# Side-chain replacements in a minibinder against an ArsR family regulator

The target was a DNA-binding transcriptional ArsR family regulator from the Terrabacteria group.

Target sequence: MHASTHPPAWSEDVVTLAVEVLRVLADPTRLQLAGLLLDEERSVSELAAALGKPTPAVSQHLAKMRMARLVITRKQGTSVLYRVENDHVRQLVTDAIGHVEHLLDDVPAHHRVAGES

Starting binder sequence: SELEKIRKMIDTKEDAEEFLEVLAKFAEKTGKTFSEAVKEALEAYKNGDAEFFVDVYEIGEAQ

Predicted starting complex, target first:
Amino acid sequence: MHASTHPPAWSEDVVTLAVEVLRVLADPTRLQLAGLLLDEERSVSELAAALGKPTPAVSQHLAKMRMARLVITRKQGTSVLYRVENDHVRQLVTDAIGHVEHLLDDVPAHHRVAGES
Amino acid sequence: SELEKIRKMIDTKEDAEEFLEVLAKFAEKTGKTFSEAVKEALEAYKNGDAEFFVDVYEIGEAQ
């Protein structure tokens, strides 16, 4: 429909900030961290152990996610626990992974290469 | 060197440089020299003191 072909009505600021959120999640380690935080708060030690990575590296990834408001913290005794910021972040991560899993389930078993078939 | 050890704790050279900048701010805010903070970071890593690195970012990034 010619009259309906135009960009979405999203403001430039919203598009810019959404791109920045996606840039932070466009990292295998940070995506895995978000996944580990979907259903449970976890300490940096638990996250590092789960990924087999040094705690300084995981702490830096978490700091980047916290600055982007993808995760928040609370104190529990001497530990800091991380969780996803809100249900929007949970939905974003869940949908990204779920979409890919759905695509792989629908691809005929005889062919699973980088190209979709 | 001690700085080389820090770089191996972090994924990339660029991320390691960023960590060192935050560590320098942590040192200032906690009344330590940068050299002392580097030694603390290496000792914390050796001992598995994961909360030290959380503290570095909380204190060093504080406005």

All structures and binding effects were computed, not measured.

## Contacts with the target strand and the Q60 helix

The first mutant, F19→M + E51→P + E58→D, was predicted to weaken binding greatly. In binder helix 4, E51 had rested against target S79 and hydrogen-bonded to the V80 backbone, while E58 paired with target K75. F19, in helix 2, had only grazed target Q60. The mutant could not be placed reliably. Proline cannot reproduce a glutamate's side-chain hydrogen bond and aspartate has less reach, but neither effect was isolated.

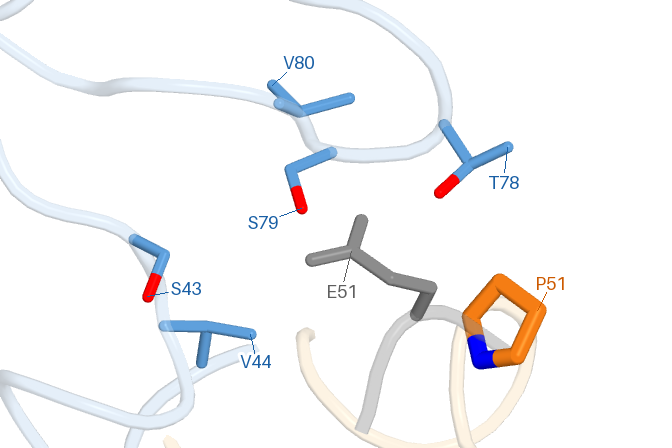
E51→P, overlaid on the parent pose near target S79 and V80, with the old side chain gray, the new one orange and target residues blue. Only one of the repeated predictions is pictured each time, with dashes for its possible hydrogen bonds; the text counts only contacts that most of the models share.

F19→H alone also sharply reduced predicted binding, leaving no dependable model of the complex. The marginal contact with target Q60 did not explain so large a loss. The phenylalanine may have supported the binder's own core, where a polar ring would fit less well.

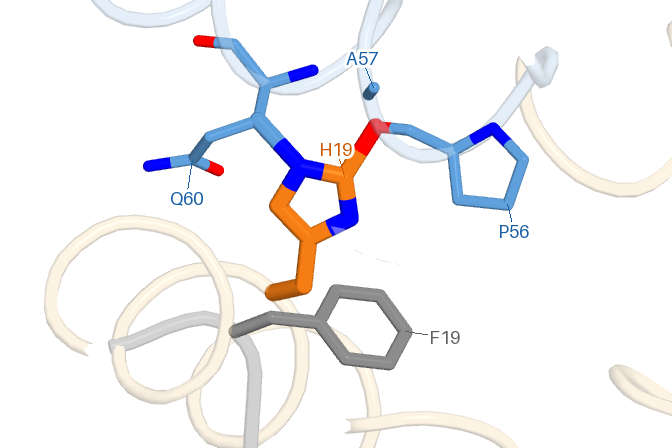
F19→H beside target P56, A57 and Q60.

E61→R, in helix 4, was disfavored by the calculation. The glutamate had brushed target A63 and M67, and with arginine the binding mode became uncertain. A long, positive side chain may have been a poor match for this nonpolar patch beside target R66.

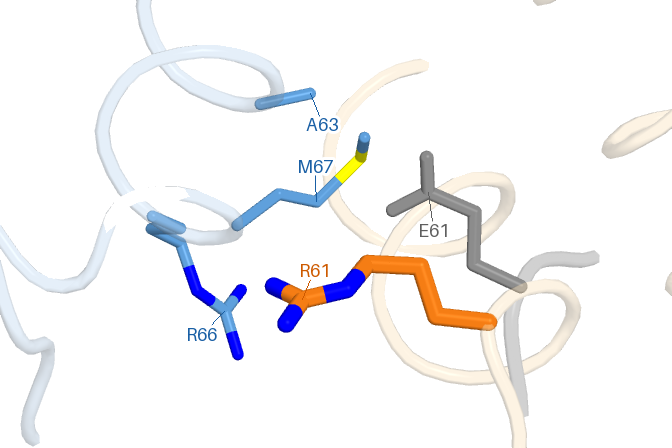
E61→R near target A63, R66 and M67.

Predicted binding improved with M9→Q + Y57→W, which became the parent sequence. In helix 1, Q9 lay against target P56 as methionine had. In helix 4, W57 gave up the tyrosine's hydrogen bond to target Q60 but still covered S59, Q60 and A63, while binder E18 gained a hydrogen bond to Q60. The broader ring or the new bond may have helped, although the replacements were not tested separately.

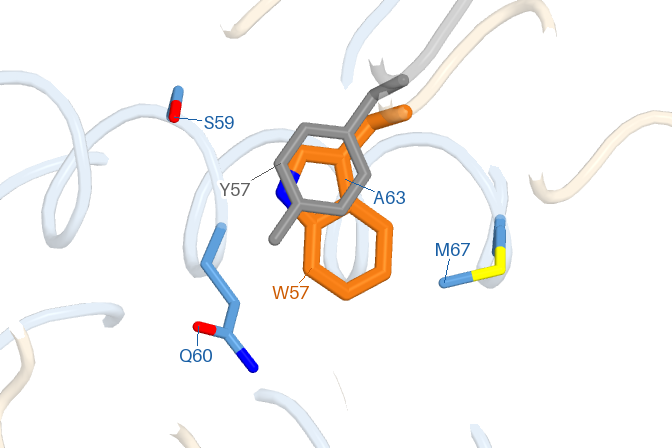
Y57→W against target S59, Q60 and A63.

D15→S + Y45→A was expected to be a much weaker binder and had no well-defined bound position. D15, in helix 2, had formed a salt bridge with target K64 and met Q60 through packing and a backbone hydrogen bond. Y45, in helix 3, had leaned on target P56. Alanine probably left that proline less covered, though its effect could not be separated from the loss of charge.

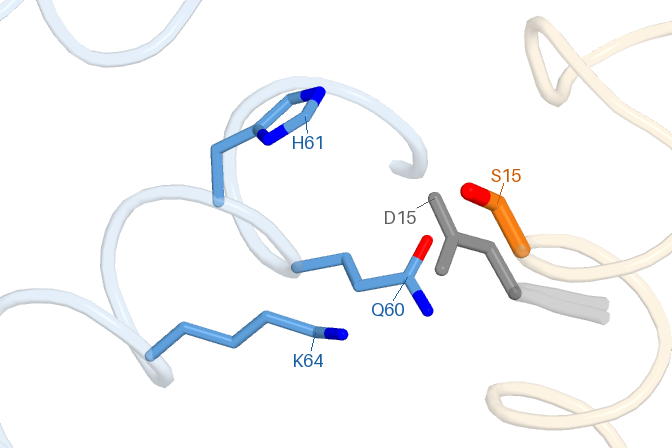
D15→S near target Q60, H61 and K64.

The calculation strongly disfavored E18→D + A50→V. E18, in helix 2, had linked target Q60 and K64 through a hydrogen bond and a salt bridge, and A50, in helix 4, had fitted against target V44 and T55. No reliable complex emerged. Aspartate may have fallen short of its partners, or branched valine may have crowded a site suited to alanine.

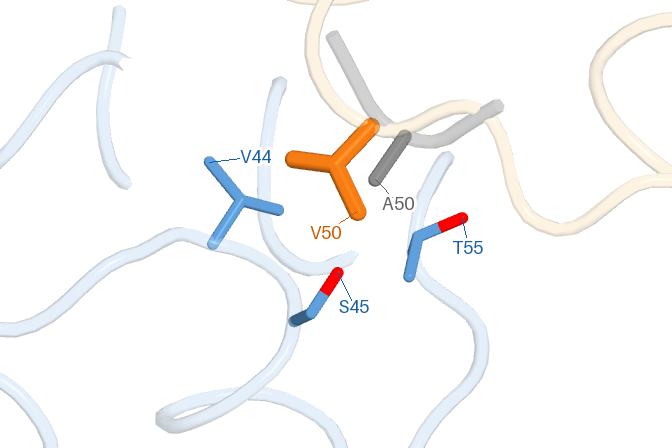
A50→V, overlaid on the parent pose beside target V44, S45 and T55.

D15→P + E51→D + E61→L was far inferior by the score, and its placement was uncertain. The replacements affected the binder's contacts with target Q60 and K64, with the S79–V80 strand and with M67, respectively. Proline could have distorted helix 2, and the shorter acid at position 51 may not have reached the strand backbone.

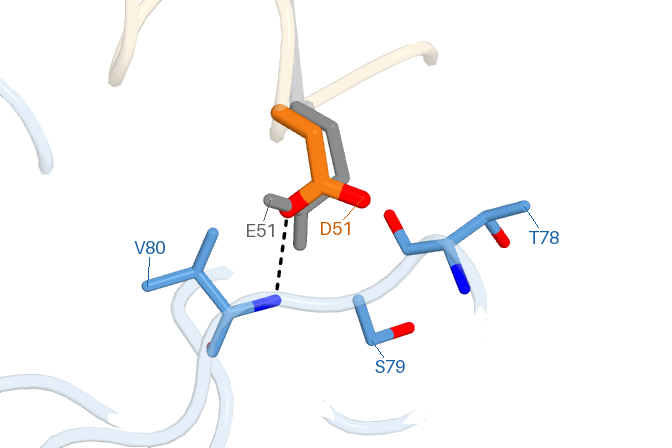
E51→D beside target T78, S79 and V80.

With D11→E + D55→E + W57→F, predicted binding fell steeply. Binder loop residue D11 had made a salt bridge to target K53 and a hydrogen bond to H61, whereas D55, in helix 4, had no persistent target partner. Lengthening D11 may have misaligned its bonds, and phenylalanine offered less surface than tryptophan to target S59, Q60 and A63. The model was too uncertain to distinguish these explanations.

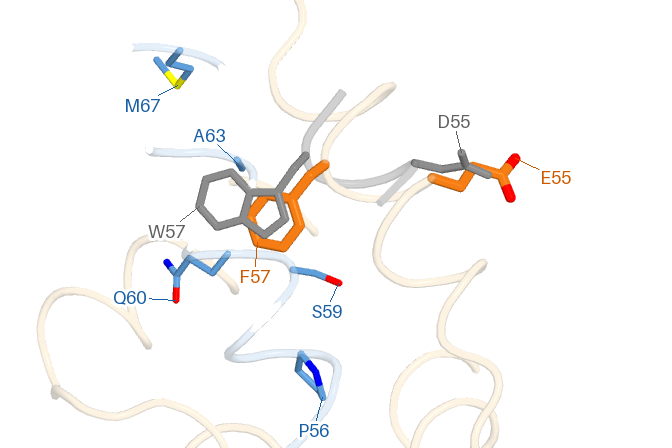
W57→F + D55→E, shown with target S59, Q60 and A63.

D15→P + E51→M was likewise predicted to weaken binding severely, with no trustworthy arrangement of the chains. Methionine is about as long as glutamate but lacks the carboxylate suited to bonding with the target V80 backbone. Proline again removed a partner of target K64 and risked disturbing helix 2, so either replacement could have been responsible.

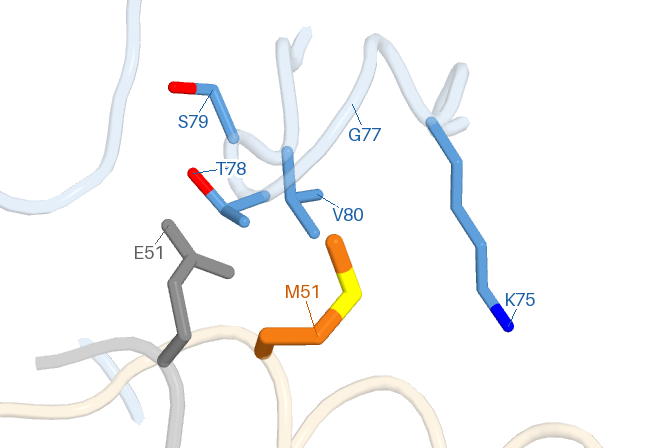
E51→M near target K75, S79 and V80.

## The surface around target T55 and P56

I10→A left predicted binding essentially unchanged and was not retained. In the loop after binder helix 1, isoleucine had only skimmed target P56, A57 and Q60, and alanine made no lasting contact. The isoleucine had apparently contributed little.

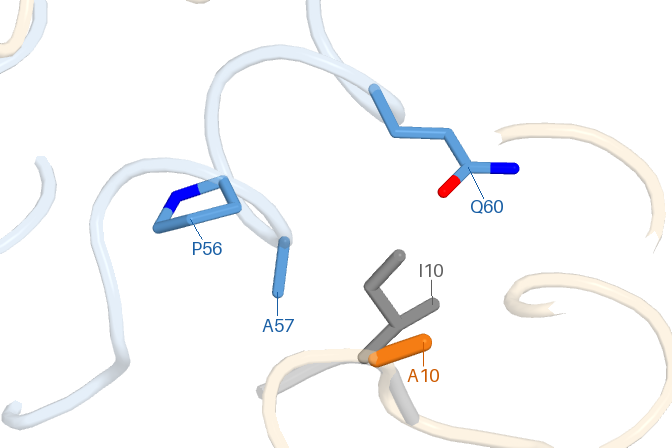
I10→A near target P56, A57 and Q60.

I10→F was predicted to strengthen binding and entered the parent sequence. Phenylalanine settled against target P56, A57 and Q60, which isoleucine had hardly reached. Because this replacement was made alone, the gain belonged to it, most plausibly because the larger, flat ring buried more of the target helix.

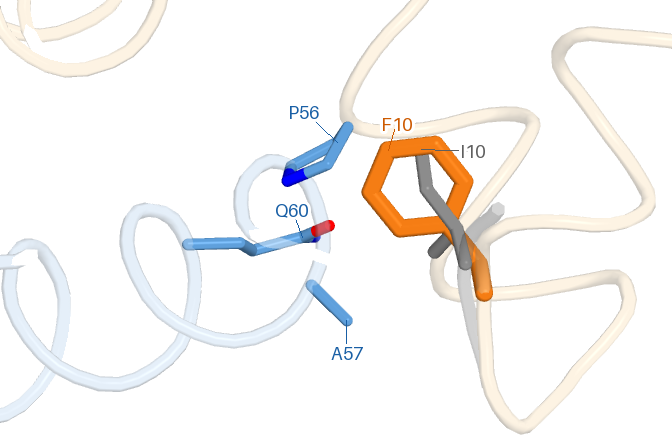
I10→F near target P56, A57 and Q60.

Predicted binding was greatly reduced by F10→V + D11→Q + A50→L, and the interface could not be modelled with confidence. Valine was probably too short to replace the ring, and neutral glutamine could not keep the salt bridge to target K53. Leucine added bulk where binder A50 had already met target V44, S45 and T55.

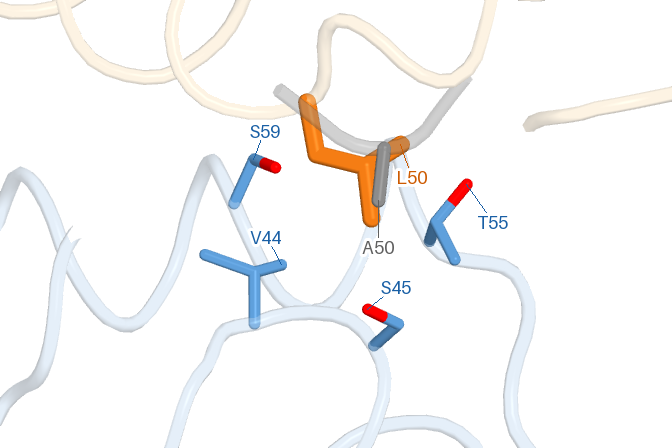
A50→L beside target V44, S45, T55 and S59.

F10→N + A50→L was also heavily disfavored and yielded no convincing complex. Keeping binder D11 was therefore not enough in this combination. Small, polar asparagine probably lost the packing around target P56, and leucine may have crowded target V44 and T55, as suspected earlier for valine.

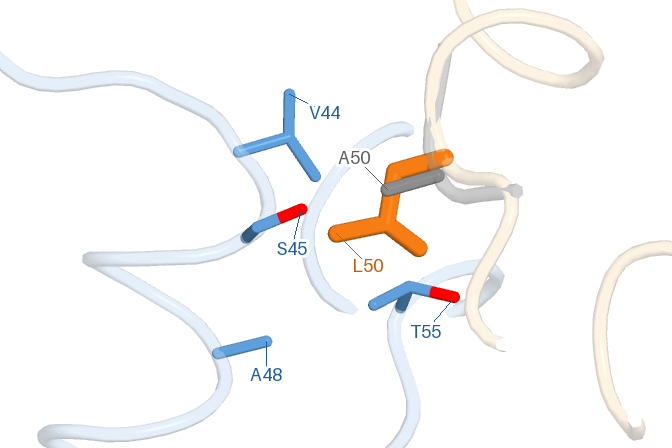
A50→L, overlaid on the parent pose near target V44, S45, A48 and T55.

Q9→M + F10→M + W57→Y was expected to bind much more weakly. Both methionines touched target P56, but M10 lacked the phenylalanine's contacts with A57 and Q60. Binder Y57 regained its hydrogen bond to target Q60 while binder E18 lost its own, reversing the earlier exchange. The result was consistent with undoing both previous gains.

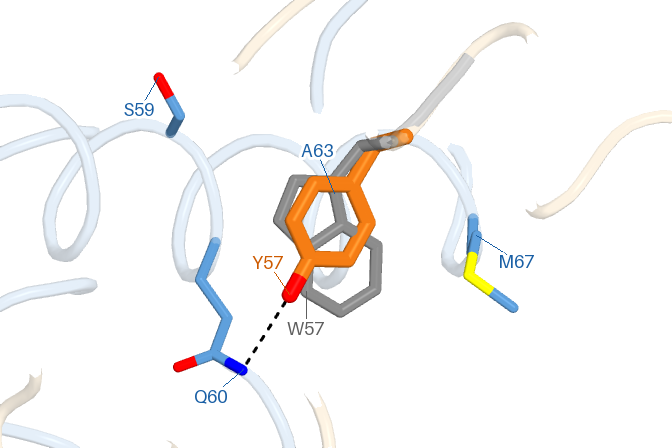
W57→Y against target S59, Q60 and A63.

D11→E + F53→L + V54→I proved far inferior by the score. In helix 4, F53 had contacted target P56 and V54 had nestled against target V44 and V80, while loop residue D11 engaged target K53 and H61. Although each replacement preserved charge or hydrophobicity, no reliable binding mode remained, suggesting that exact length or shape mattered at one or more of these positions.

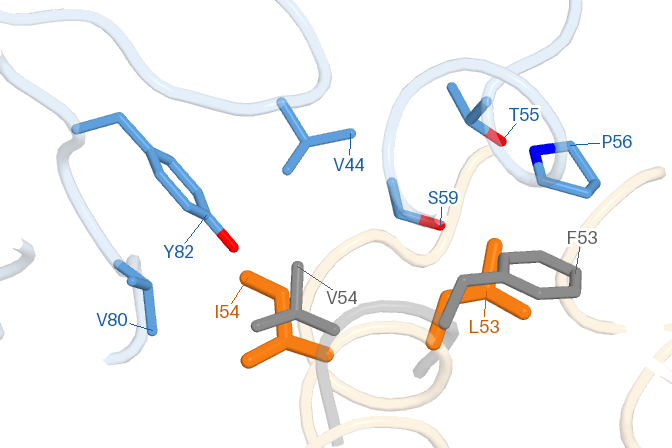
V54→I + F53→L, overlaid on the parent pose near target V44, P56 and V80.

For Q9→V + Y45→L + E51→F, the calculation indicated a large loss of binding. Binder V9 touched target P54 as well as P56, and L45 kept the tyrosine's contact with P56. Binder F51 lay against target V80 but lost the backbone hydrogen bond and the S79 contact. That was the likeliest cause, since a nonpolar ring cannot replace a carboxylate as partner to a backbone amide.

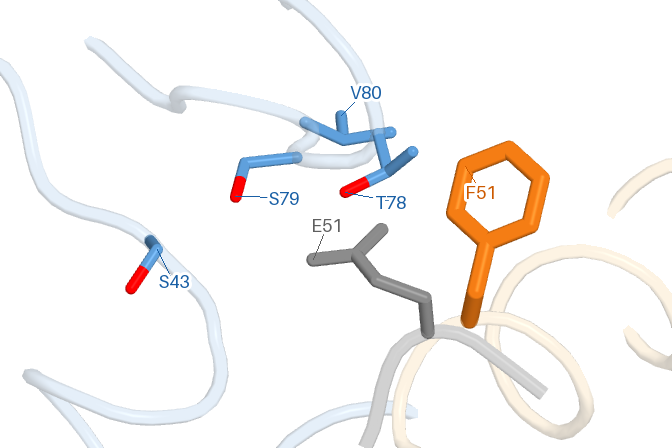
E51→F beside target T78, S79 and V80.

## The target helix from P56 to M67

Y45→I + W57→H + E61→M was favored by the calculation and became the parent sequence. I45 maintained the contact with target P56. H57 kept the packing against target Q60 and A63 and both touched and hydrogen-bonded to S59. M61 covered target A63 and M67, a nonpolar patch that glutamate had not steadily engaged in the parent.

Elsewhere, binder F19 and F53 gained backbone hydrogen bonds to target Q60 and S59, respectively. Binder E18 traded its hydrogen bond to Q60 for packing, and D11 lost its bond to target H61. The smaller, polar histidine may have let the helices seat differently, but no single replacement could be credited.

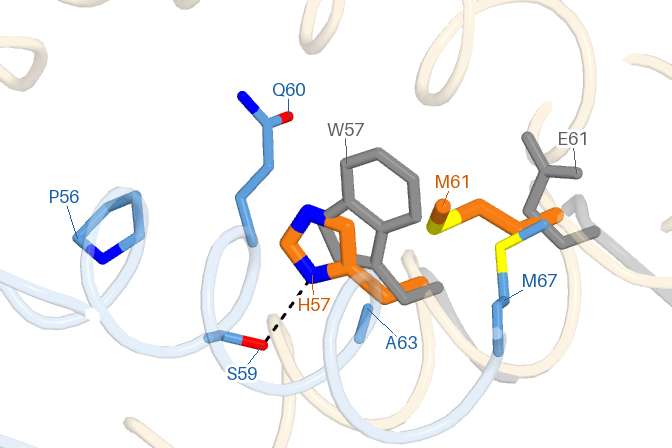
W57→H + E61→M along target S59, Q60, A63 and M67.

D15→S + E58→A had little effect on predicted binding, and the parent sequence was kept. S15 preserved the backbone hydrogen bond to target Q60, but the salt bridges from D15 to target K64 and from E58 to target R66 disappeared, as did the packing of binder E18 against Q60. These bridges thus appeared dispensable here. This pointed toward Y45→A as the cause of the earlier loss with D15→S, although the parent had since changed.

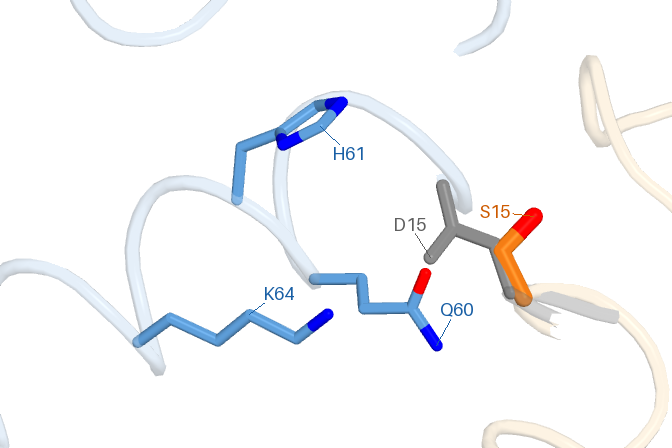
D15→S near target Q60, H61 and K64.

I45→W markedly reduced predicted binding. Despite its size, tryptophan scarcely reached target P56, against which isoleucine had packed, and binder E58 lost its salt bridge to target R66. Because that bridge had seemed dispensable, a poor fit of the bulky ring was the more plausible explanation.

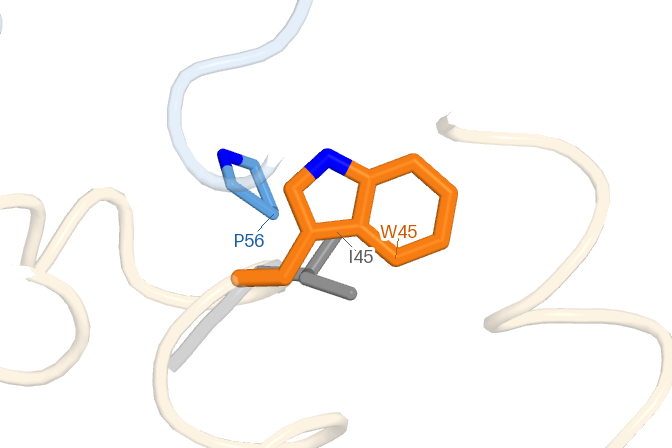
I45→W beside target P56.

## The complete interface

The best design carried M9→Q + I10→F + Y45→I + Y57→H + E61→M. It was expected to be a far stronger binder than the starting sequence, and its interface was modelled with confidence.

Final binder sequence: SELEKIRKQFDTKEDAEEFLEVLAKFAEKTGKTFSEAVKEALEAIKNGDAEFFVDVHEIGMAQ

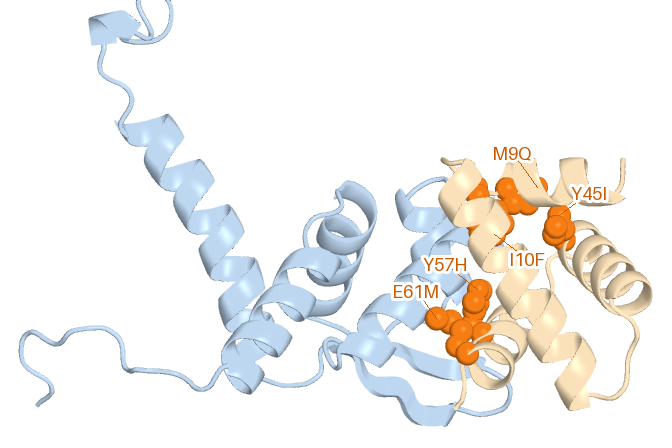
The final complex, with the target pale blue, the binder pale orange and side chains that differ from the start as orange spheres.

The predictions favored close, largely nonpolar packing around target P56, supplied by binder F10, I45 and F53 with Q9 alongside. Phenylalanine at position 10 was the only gain shown in isolation. Farther along the target helix, the preferred combination had a ring able to hydrogen-bond to target S59 at position 57, and a flexible hydrophobic residue against target A63 and M67 at position 61. Backbone hydrogen bonds to target S59 and Q60 accompanied this packing.

Near target T55, V44 and the strand, the favored designs kept a small A50, a compact V54 and an E51 that reached the target V80 backbone. Binder acids D11 and E18 complemented target K53 and K64. Evidence for these positions came only from combined replacements. The charges of binder D15 and E58 could be removed together at little predicted cost.

The calculations argued directly against histidine at binder position 19, tryptophan at 45 and arginine at 61. Less directly, they disfavored proline at 15, alanine at 45, larger side chains at 50 and every tested replacement of E51.